# Reading a nanobody interface on a Rhodococcus ANTAR protein

The binder covers a largely acidic helical face, bordered by arginines and a neighbouring loop, on an ANTAR domain-containing protein from Rhodococcus. Every structure and effect on binding here comes from computation, not experiment.

Target sequence: MSHNVVDLRSQPLRQQRTERDVLATAEHILIECRGYSGDAAFDELMDVARRHHVDVRRAAERLIDLAAKDSRAVAEASRLHGAETAALDETWAPMLANRHAS

Starting nanobody, numbered sequentially along the chain: QVQLVESGGGLVQAGDSLRLSCAASGLTFDDYYMGWFRQAPGREREFVASIRWSTGKTYGTDSVKGRFAISRDNAKNTMYLQMNSLKPEDTAVYYCAAGEYVGSASGYDYWGQGTQVTVSS

Folding the sequences together gives this model.
Amino acid sequence: MSHNVVDLRSQPLRQQRTERDVLATAEHILIECRGYSGDAAFDELMDVARRHHVDVRRAAERLIDLAAKDSRAVAEASRLHGAETAALDETWAPMLANRHAS
Amino acid sequence: QVQLVESGGGLVQAGDSLRLSCAASGLTFDDYYMGWFRQAPGREREFVASIRWSTGKTYGTDSVKGRFAISRDNAKNTMYLQMNSLKPEDTAVYYCAAGEYVGSASGYDYWGQGTQVTVSS
Repeated sequence: MSHNVVDLRSQPLRQQRTERDVLATAEHILIECRGYSGDAAFDELMDVARRHHVDVRRAAERLIDLAAKDSRAVAEASRLHGAETAALDETWAPMLANRHAS
Repeated sequence: QVQLVESGGGLVQAGDSLRLSCAASGLTFDDYYMGWFRQAPGREREFVASIRWSTGKTYGTDSVKGRFAISRDNAKNTMYLQMNSLKPEDTAVYYCAAGEYVGSASGYDYWGQGTQVTVSS
């Protein structure tokens, strides 16, 4: 077993680590913006993903992308993406706009 | 047909307690949250606490942790917010709501008209 098949095992582990990093970053954004304690940030990500039938990683990535933009960039990005992305943006753009206003 | 009616607000002094109630009617879904949000003058509406109705799991924020407790009475279809050790910064209109997300206002489809809580120093 050796070392010549390390790529097979490392690929799944890298994927899991990357997804974990994305989820943790999105959770931190939600905690900062909403003041959540406990499991609330993770459960919001799951609820939004379930309601809009998107993968939770995809939802978390969109939140991270929105958090990096100002309100005009958010509106332009939402217009350039499909209905799935627009639904995610409706959930989180108002929260993020309030963060910038304060 | 869904109606949410808040009560229990008022004027109190710092350190006092209040209990808010939200009587619900017309809700038929098992998979929903009931929650409390508050809005102070000049600020956006913010999440305070919620309960997932099917499991009884509760959620909140660090700003009210240890001071506010959300609970329910299934027989009366009523949610409560027990507010202890009130501070002037808790002054706001408190809204109850029902919806699909744990603490995102955009996920709450039904809202009460609000009840004023004023905490003087």

The binder's CDR1 and CDR2 loops face target Asp39, Asp43 and Asp47, while CDR3 spans target Arg34 to Arg51. The framework lies against the target's Gly35–Ser37 loop. Each step mutates the parent sequence, meaning the best design so far.

## The acidic helix and its borders

Step 1 introduces Arg52Lys, Glu100Asp and Ala105Pro. The predicted verdict is an improved binder. In CDR2, Lys52 gives up the arginine's salt bridge to target Asp47 and remains near the like charge of target Arg50. In CDR3, the shorter Asp100 keeps the packing and salt bridge with target Arg51, while Pro105 newly grazes target Arg34. These contacts do not explain the gain, though proline may stiffen the loop. All three mutations carry forward.

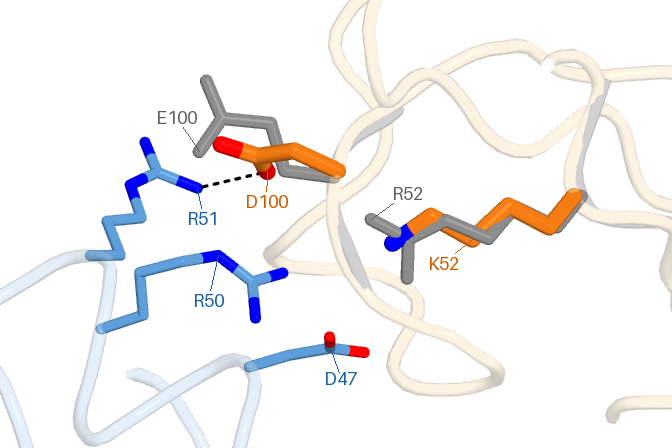
Glu100Asp and Arg52Lys near target Asp47, Arg50 and Arg51, with old side chains gray, new ones orange and target residues blue. These views use one predicted model apiece and draw its polar contacts as dashes; only those that persist from model to model count as bonds in the text.

Once Tyr59Arg and Ser104Gly are in the sequence, in step 2, predicted affinity is far lower. Arg59 forms salt bridges with target Asp39 and Asp43 but loses the tyrosine's packing on Asp43. Gly104, lacking a hydroxyl, loses the hydrogen bond to target Arg34. Complementary charge apparently cannot make up for these losses, and the parent sequence stays.

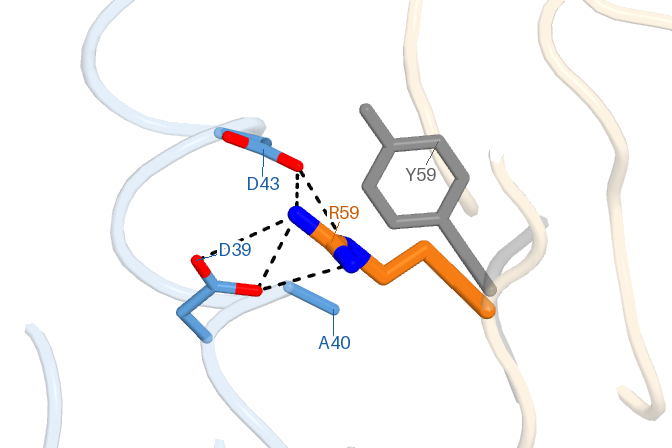
Tyr59Arg beside target Asp39, Ala40 and Asp43.

With Tyr33His, Lys57Arg and Ser104Asp in step 3, binding is expected to fall sharply relative to the parent sequence. In the parent, Tyr33 packs against and hydrogen-bonds to target Asp47, Lys57 pairs with target Asp39 and Asp43, and Ser104 bonds to target Arg34. The variant has no reliable modelled placement, so its contacts cannot be read.

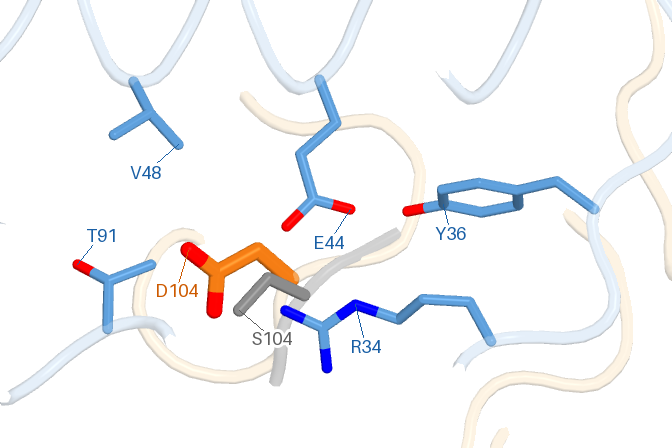
Ser104Asp amid target Arg34, Tyr36, Glu44, Val48 and Thr91.

## CDR3 position 101 and the CDR2 contacts

Given Phe29Ser and Tyr101Thr in step 4, the model expects improved binding. Position 29, in CDR1, has no steady target contact either way. Tyr101 packs on target Asp47, Val48, Arg51 and Thr91 and hydrogen-bonds to His52, whereas threonine keeps only the Asp47 packing. Binder Lys57 also loses its bridge to target Asp43.

In exchange, binder Ser106 gains hydrogen bonds to target Arg51 and Thr91, and binder Asp62 packs on target Ser37. Removing the ring may let CDR3 settle differently. This variant becomes the parent sequence.

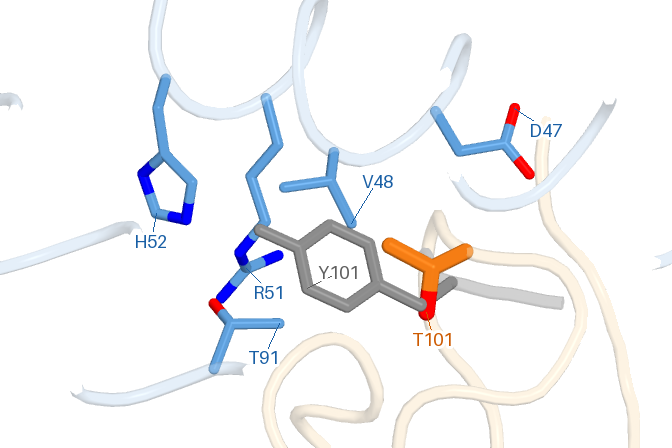
Tyr101Thr with target Asp47, Val48, Arg51, His52 and Thr91.

In step 5, Lys57Arg and Thr101Tyr greatly weaken predicted binding. Arg57 bridges target Asp43 as well as Asp39, and the tyrosine recovers its earlier contacts. However, binder Asp100 stops packing on target Arg51, and Ser106 loses its backbone hydrogen bond there. A residue can apparently gain contacts at its neighbours' expense.

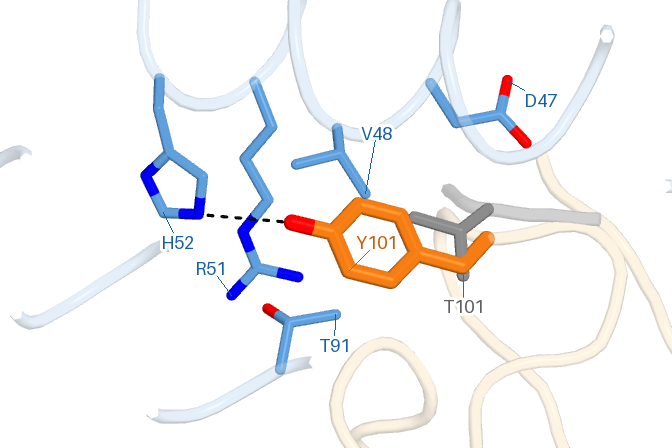
Thr101Tyr with target Asp47, Val48, Arg51, His52 and Thr91.

With Lys57Glu and Asp100Glu in step 6, the binder's modelled hold loosens greatly, and no dependable complex emerges. Glu57 would put negative charge where lysine pairs with target Asp39, making repulsion plausible. Glu100 also lengthens the partner of target Arg51.

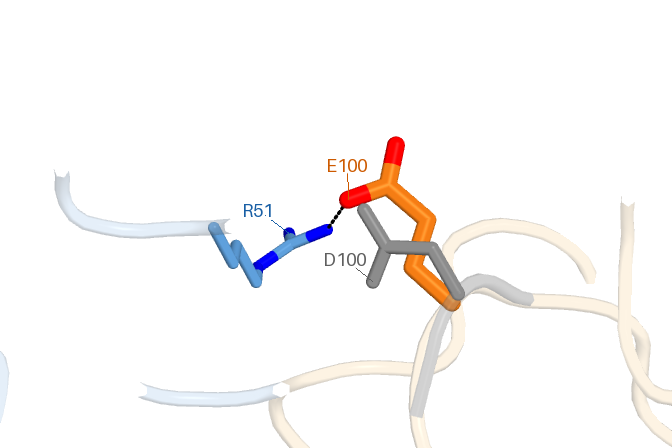
Asp100Glu beside target Arg51.

Step 7 combines Tyr59Phe, Val102Ala and Gly103Asp. The predicted verdict is a severely impaired binder, with an uncertain position on the target. Phenylalanine lacks the hydroxyl for bonding to target Asp43, and alanine shrinks the valine that packs on target Ala40, Asp43 and Glu44. Aspartate adds bulk and charge where the glycine backbone bonds to target Tyr36. Any of these could matter.

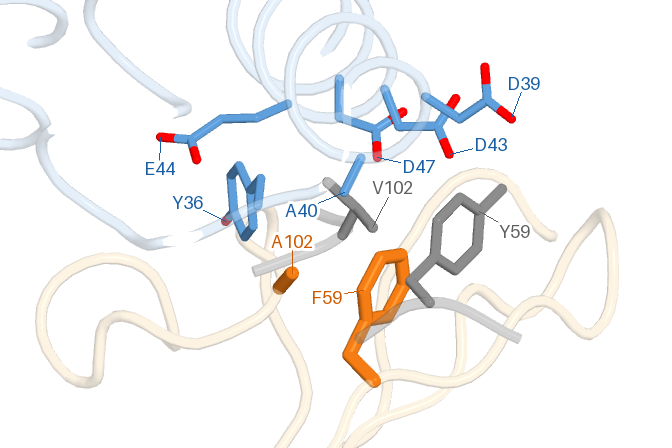
Val102Ala and Tyr59Phe among target Tyr36, Asp39, Ala40, Asp43, Glu44 and Asp47.

Once Thr101Tyr and Asp109Arg are present, in step 8, predicted affinity is lower. Arg109 forfeits the aspartate's salt bridge to target Arg51. The tyrosine regains its contacts, but binder Val102 and Ser106 lose backbone hydrogen bonds to target Asp47 and Arg51, respectively. The Ser106 loss recurs from step 5, suggesting that the ring disturbs this part of the loop.

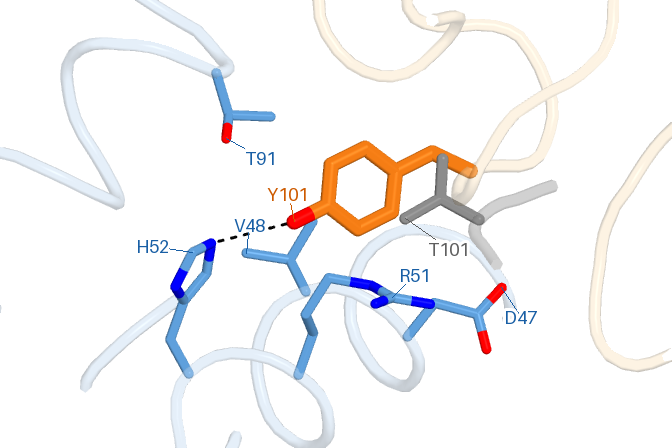
Thr101Tyr against target Asp47, Val48, Arg51, His52 and Thr91.

## The middle of CDR3, near target Arg34 and Tyr36

For Gly103Asn and Pro105Arg in step 9, binding is expected to drop steeply, and the model cannot place the binder with confidence. Glycine permits backbone shapes that the bond to target Tyr36 may require. Arg105 would replace a rigid proline with positive charge near target Arg34.

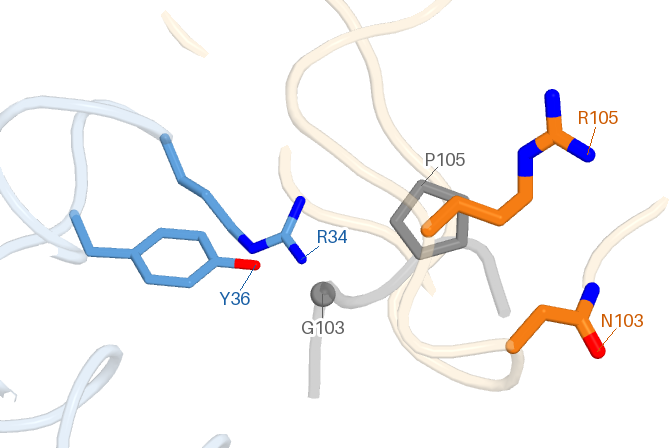
Pro105Arg and Gly103Asn near target Arg34 and Tyr36.

Given Thr101Phe, Gly103Ser and Ser104Asp in step 10, the model expects greatly diminished binding and offers no trustworthy arrangement. The variant restores a ring beside target Asp47 and again removes the glycine. Asp104 might pair with target Arg34, but target Glu44 is also nearby and could repel it.

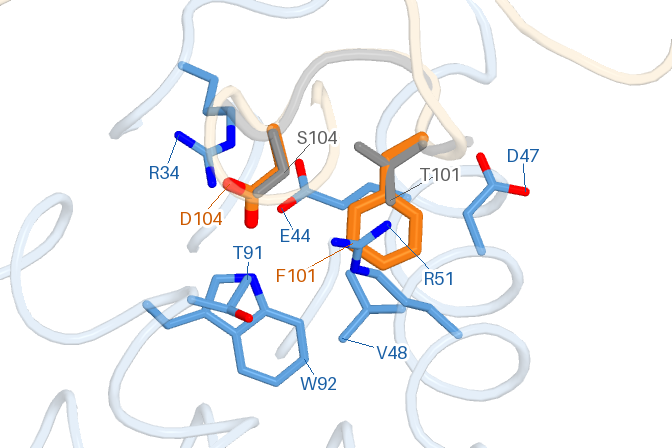
Thr101Phe and Ser104Asp laid onto the parent's pose, with target Arg34, Glu44, Asp47, Val48, Arg51, Thr91 and Trp92.

In step 11, Tyr33His, Ser104Val and Pro105Lys sharply weaken predicted binding, leaving the geometry unresolved. Histidine may fall short of target Asp47, valine cannot reproduce serine's side-chain hydrogen bonding, and lysine brings like charge toward target Arg34.

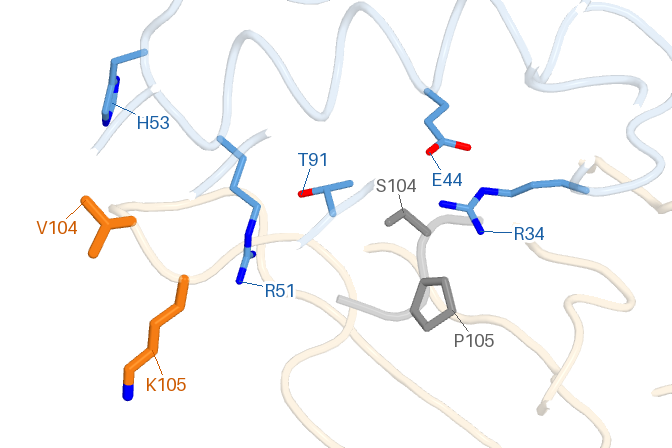
Ser104Val and Pro105Lys laid onto the parent's pose, with target Arg34, Glu44, Arg51, His53 and Thr91.

With Tyr33Arg, Val102Thr and Gly107Ser in step 12, the predicted hold becomes much looser, and no convincing complex forms. Arginine suits target Asp47 in charge but may not reproduce the ring's packing. Threonine keeps valine's shape while making its contact with target Ala40 more polar, and serine adds bulk where Gly107 brushes target Arg51.

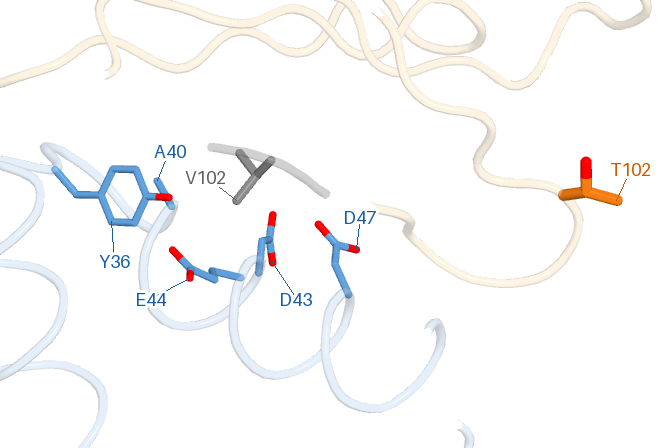
Val102Thr laid onto the parent's pose, with target Tyr36, Ala40, Asp43, Glu44 and Asp47.

## The partners of target Arg51, Asp47 and Asp43

Step 13 makes Asp100Glu and Pro105Ala, restoring two starting residues. The predicted verdict is a much impaired binder. Glu100 keeps the salt bridge to target Arg51 but no longer packs on it, and Ala105 loses the light contact with target Arg34. Binder Val102 trades packing on target Glu44 for Tyr36. Together with step 1, this supports the Asp100 and Pro105 pair without separating their contributions.

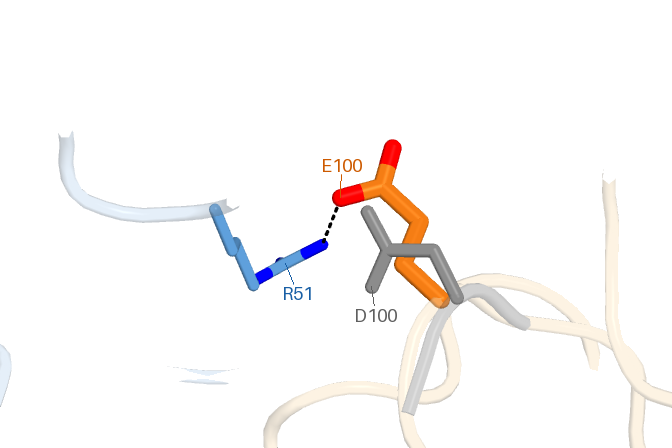
Asp100Glu next to target Arg51.

Once Tyr33His, Gly103Lys and Asp109Asn are introduced, in step 14, predicted affinity is far lower, with no clear binding position. Lysine may crowd the backbone contact with target Tyr36, neutral asparagine cannot form a salt bridge with target Arg51, and histidine shortens the reach toward target Asp47.

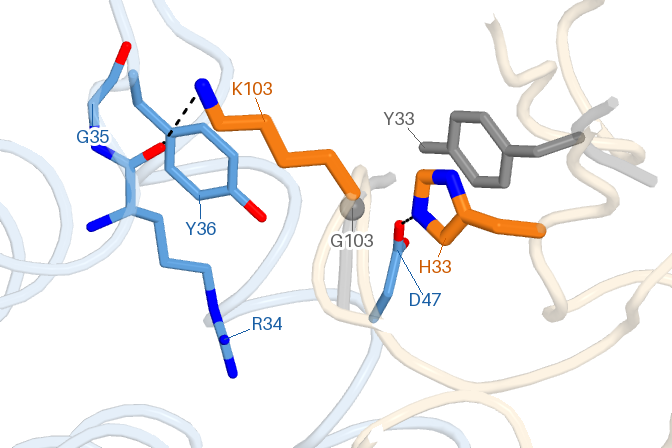
Gly103Lys and Tyr33His with target Arg34, Gly35, Tyr36 and Asp47.

For Tyr33His, Asp100Glu and Gly103Ser in step 15, binding is expected to decrease greatly. The placement is again unreliable. These modest substitutions alter the partners of target Asp47, Arg51 and Tyr36 at once, so no single one can be blamed.

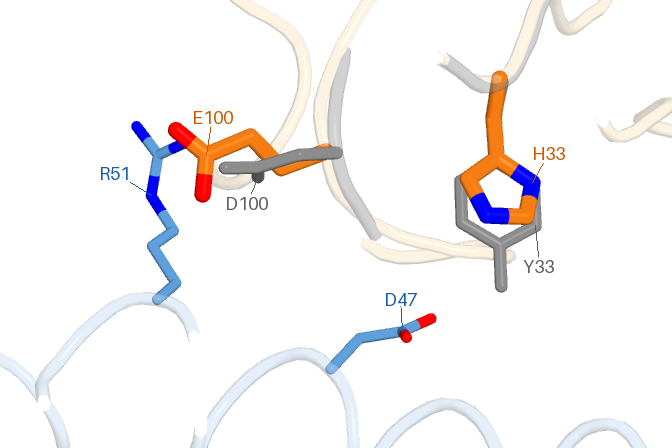
Asp100Glu and Tyr33His laid onto the parent's pose, with target Asp47 and Arg51.

Given Tyr59His and Asp109Ser in step 16, the model expects diminished binding. His59 keeps the packing on target Ala40 and the hydrogen bond to Asp43, but no longer packs on Asp43. Ser109 loses the salt bridge to target Arg51, and binder Asp100 stops packing there. Binder Lys57 regains its bridge to target Asp43, which appears insufficient to compensate.

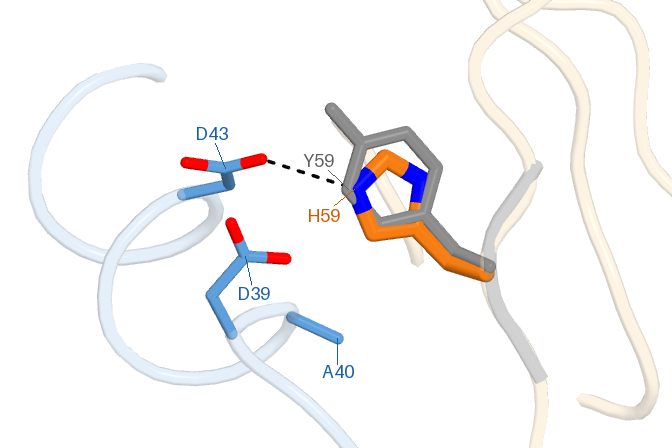
Tyr59His beside target Asp39, Ala40 and Asp43.

In step 17, Tyr59Leu, Asp100Tyr and Thr101His greatly weaken predicted binding, and the complex is poorly defined. Leucine's side chain cannot hydrogen-bond to target Asp43, tyrosine removes a charge facing target Arg51, and histidine returns a ring to position 101.

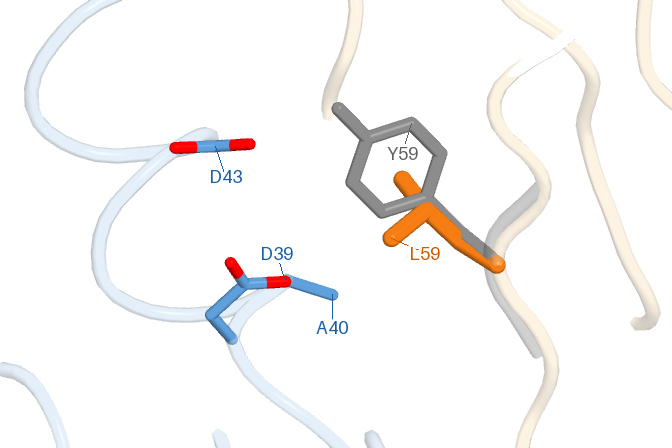
Tyr59Leu laid onto the parent's pose, with target Asp39, Ala40 and Asp43.

With Tyr33Leu, Gly107Ile and Asp109Gly in step 18, the computed hold loosens considerably, without a credible placement. Leucine offers target Asp47 no hydroxyl. Beside target Arg51, isoleucine may crowd the loop, while Gly109 removes a salt-bridge partner.

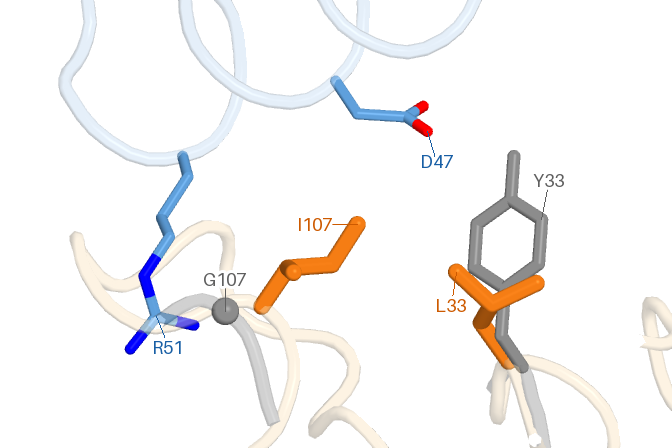
Gly107Ile and Tyr33Leu laid onto the parent's pose, with target Asp47 and Arg51.

Step 19 pairs Tyr33Asn with Ser104Arg. The predicted verdict is a severely impaired binder whose orientation is uncertain. Asparagine is polar but probably too short to replace tyrosine at target Asp47. Arginine puts a long, positive side chain where serine bonds to target Arg34.

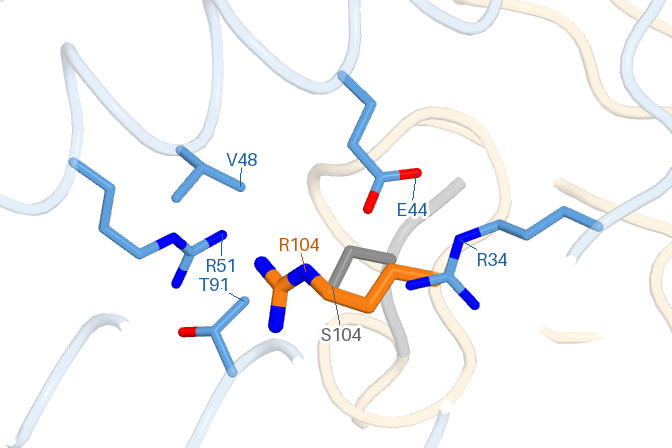
Ser104Arg amid target Arg34, Glu44, Val48, Arg51 and Thr91.

## The interface as a whole

The best design comes from step 4 and carries Phe29Ser, Arg52Lys, Glu100Asp, Tyr101Thr and Ala105Pro. It is predicted to bind far better than the start, though confidence in its modelled interface is only moderate.

Final sequence: QVQLVESGGGLVQAGDSLRLSCAASGLTSDDYYMGWFRQAPGREREFVASIKWSTGKTYGTDSVKGRFAISRDNAKNTMYLQMNSLKPEDTAVYYCAAGDTVGSPSGYDYWGQGTQVTVSS

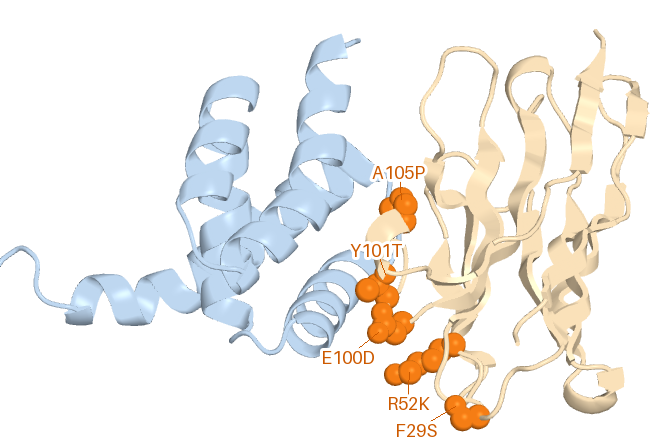
The whole final complex, with the target pale blue, the binder pale orange and side chains that differ from the start as orange spheres.

Mutations always come in groups here, so preferences at single positions are inferences. Along the acidic helix, the predictions favor binder tyrosines at 33 and 59, which both pack and hydrogen-bond with target Asp47 and Asp43, respectively. They also favor Lys57 opposite target Asp39 and a compact, nonpolar Val102 against target Ala40. Target Arg51 appears best served by short acidic side chains at binder positions 100 and 109.

Within CDR3, the predictions favor a small Thr101, glycines at 103 and 107, a rigid Pro105, and serines at 104 and 106 that bond to target Arg34 and Thr91. Framework residues 60 to 62 lie along the target's Gly35–Ser37 loop, though no step tests them. The changes to avoid appear to be a ring at 101, any side chain at 103, acid at 57, positive charge near target Arg34 or Arg51, and trading tyrosine packing for charge alone.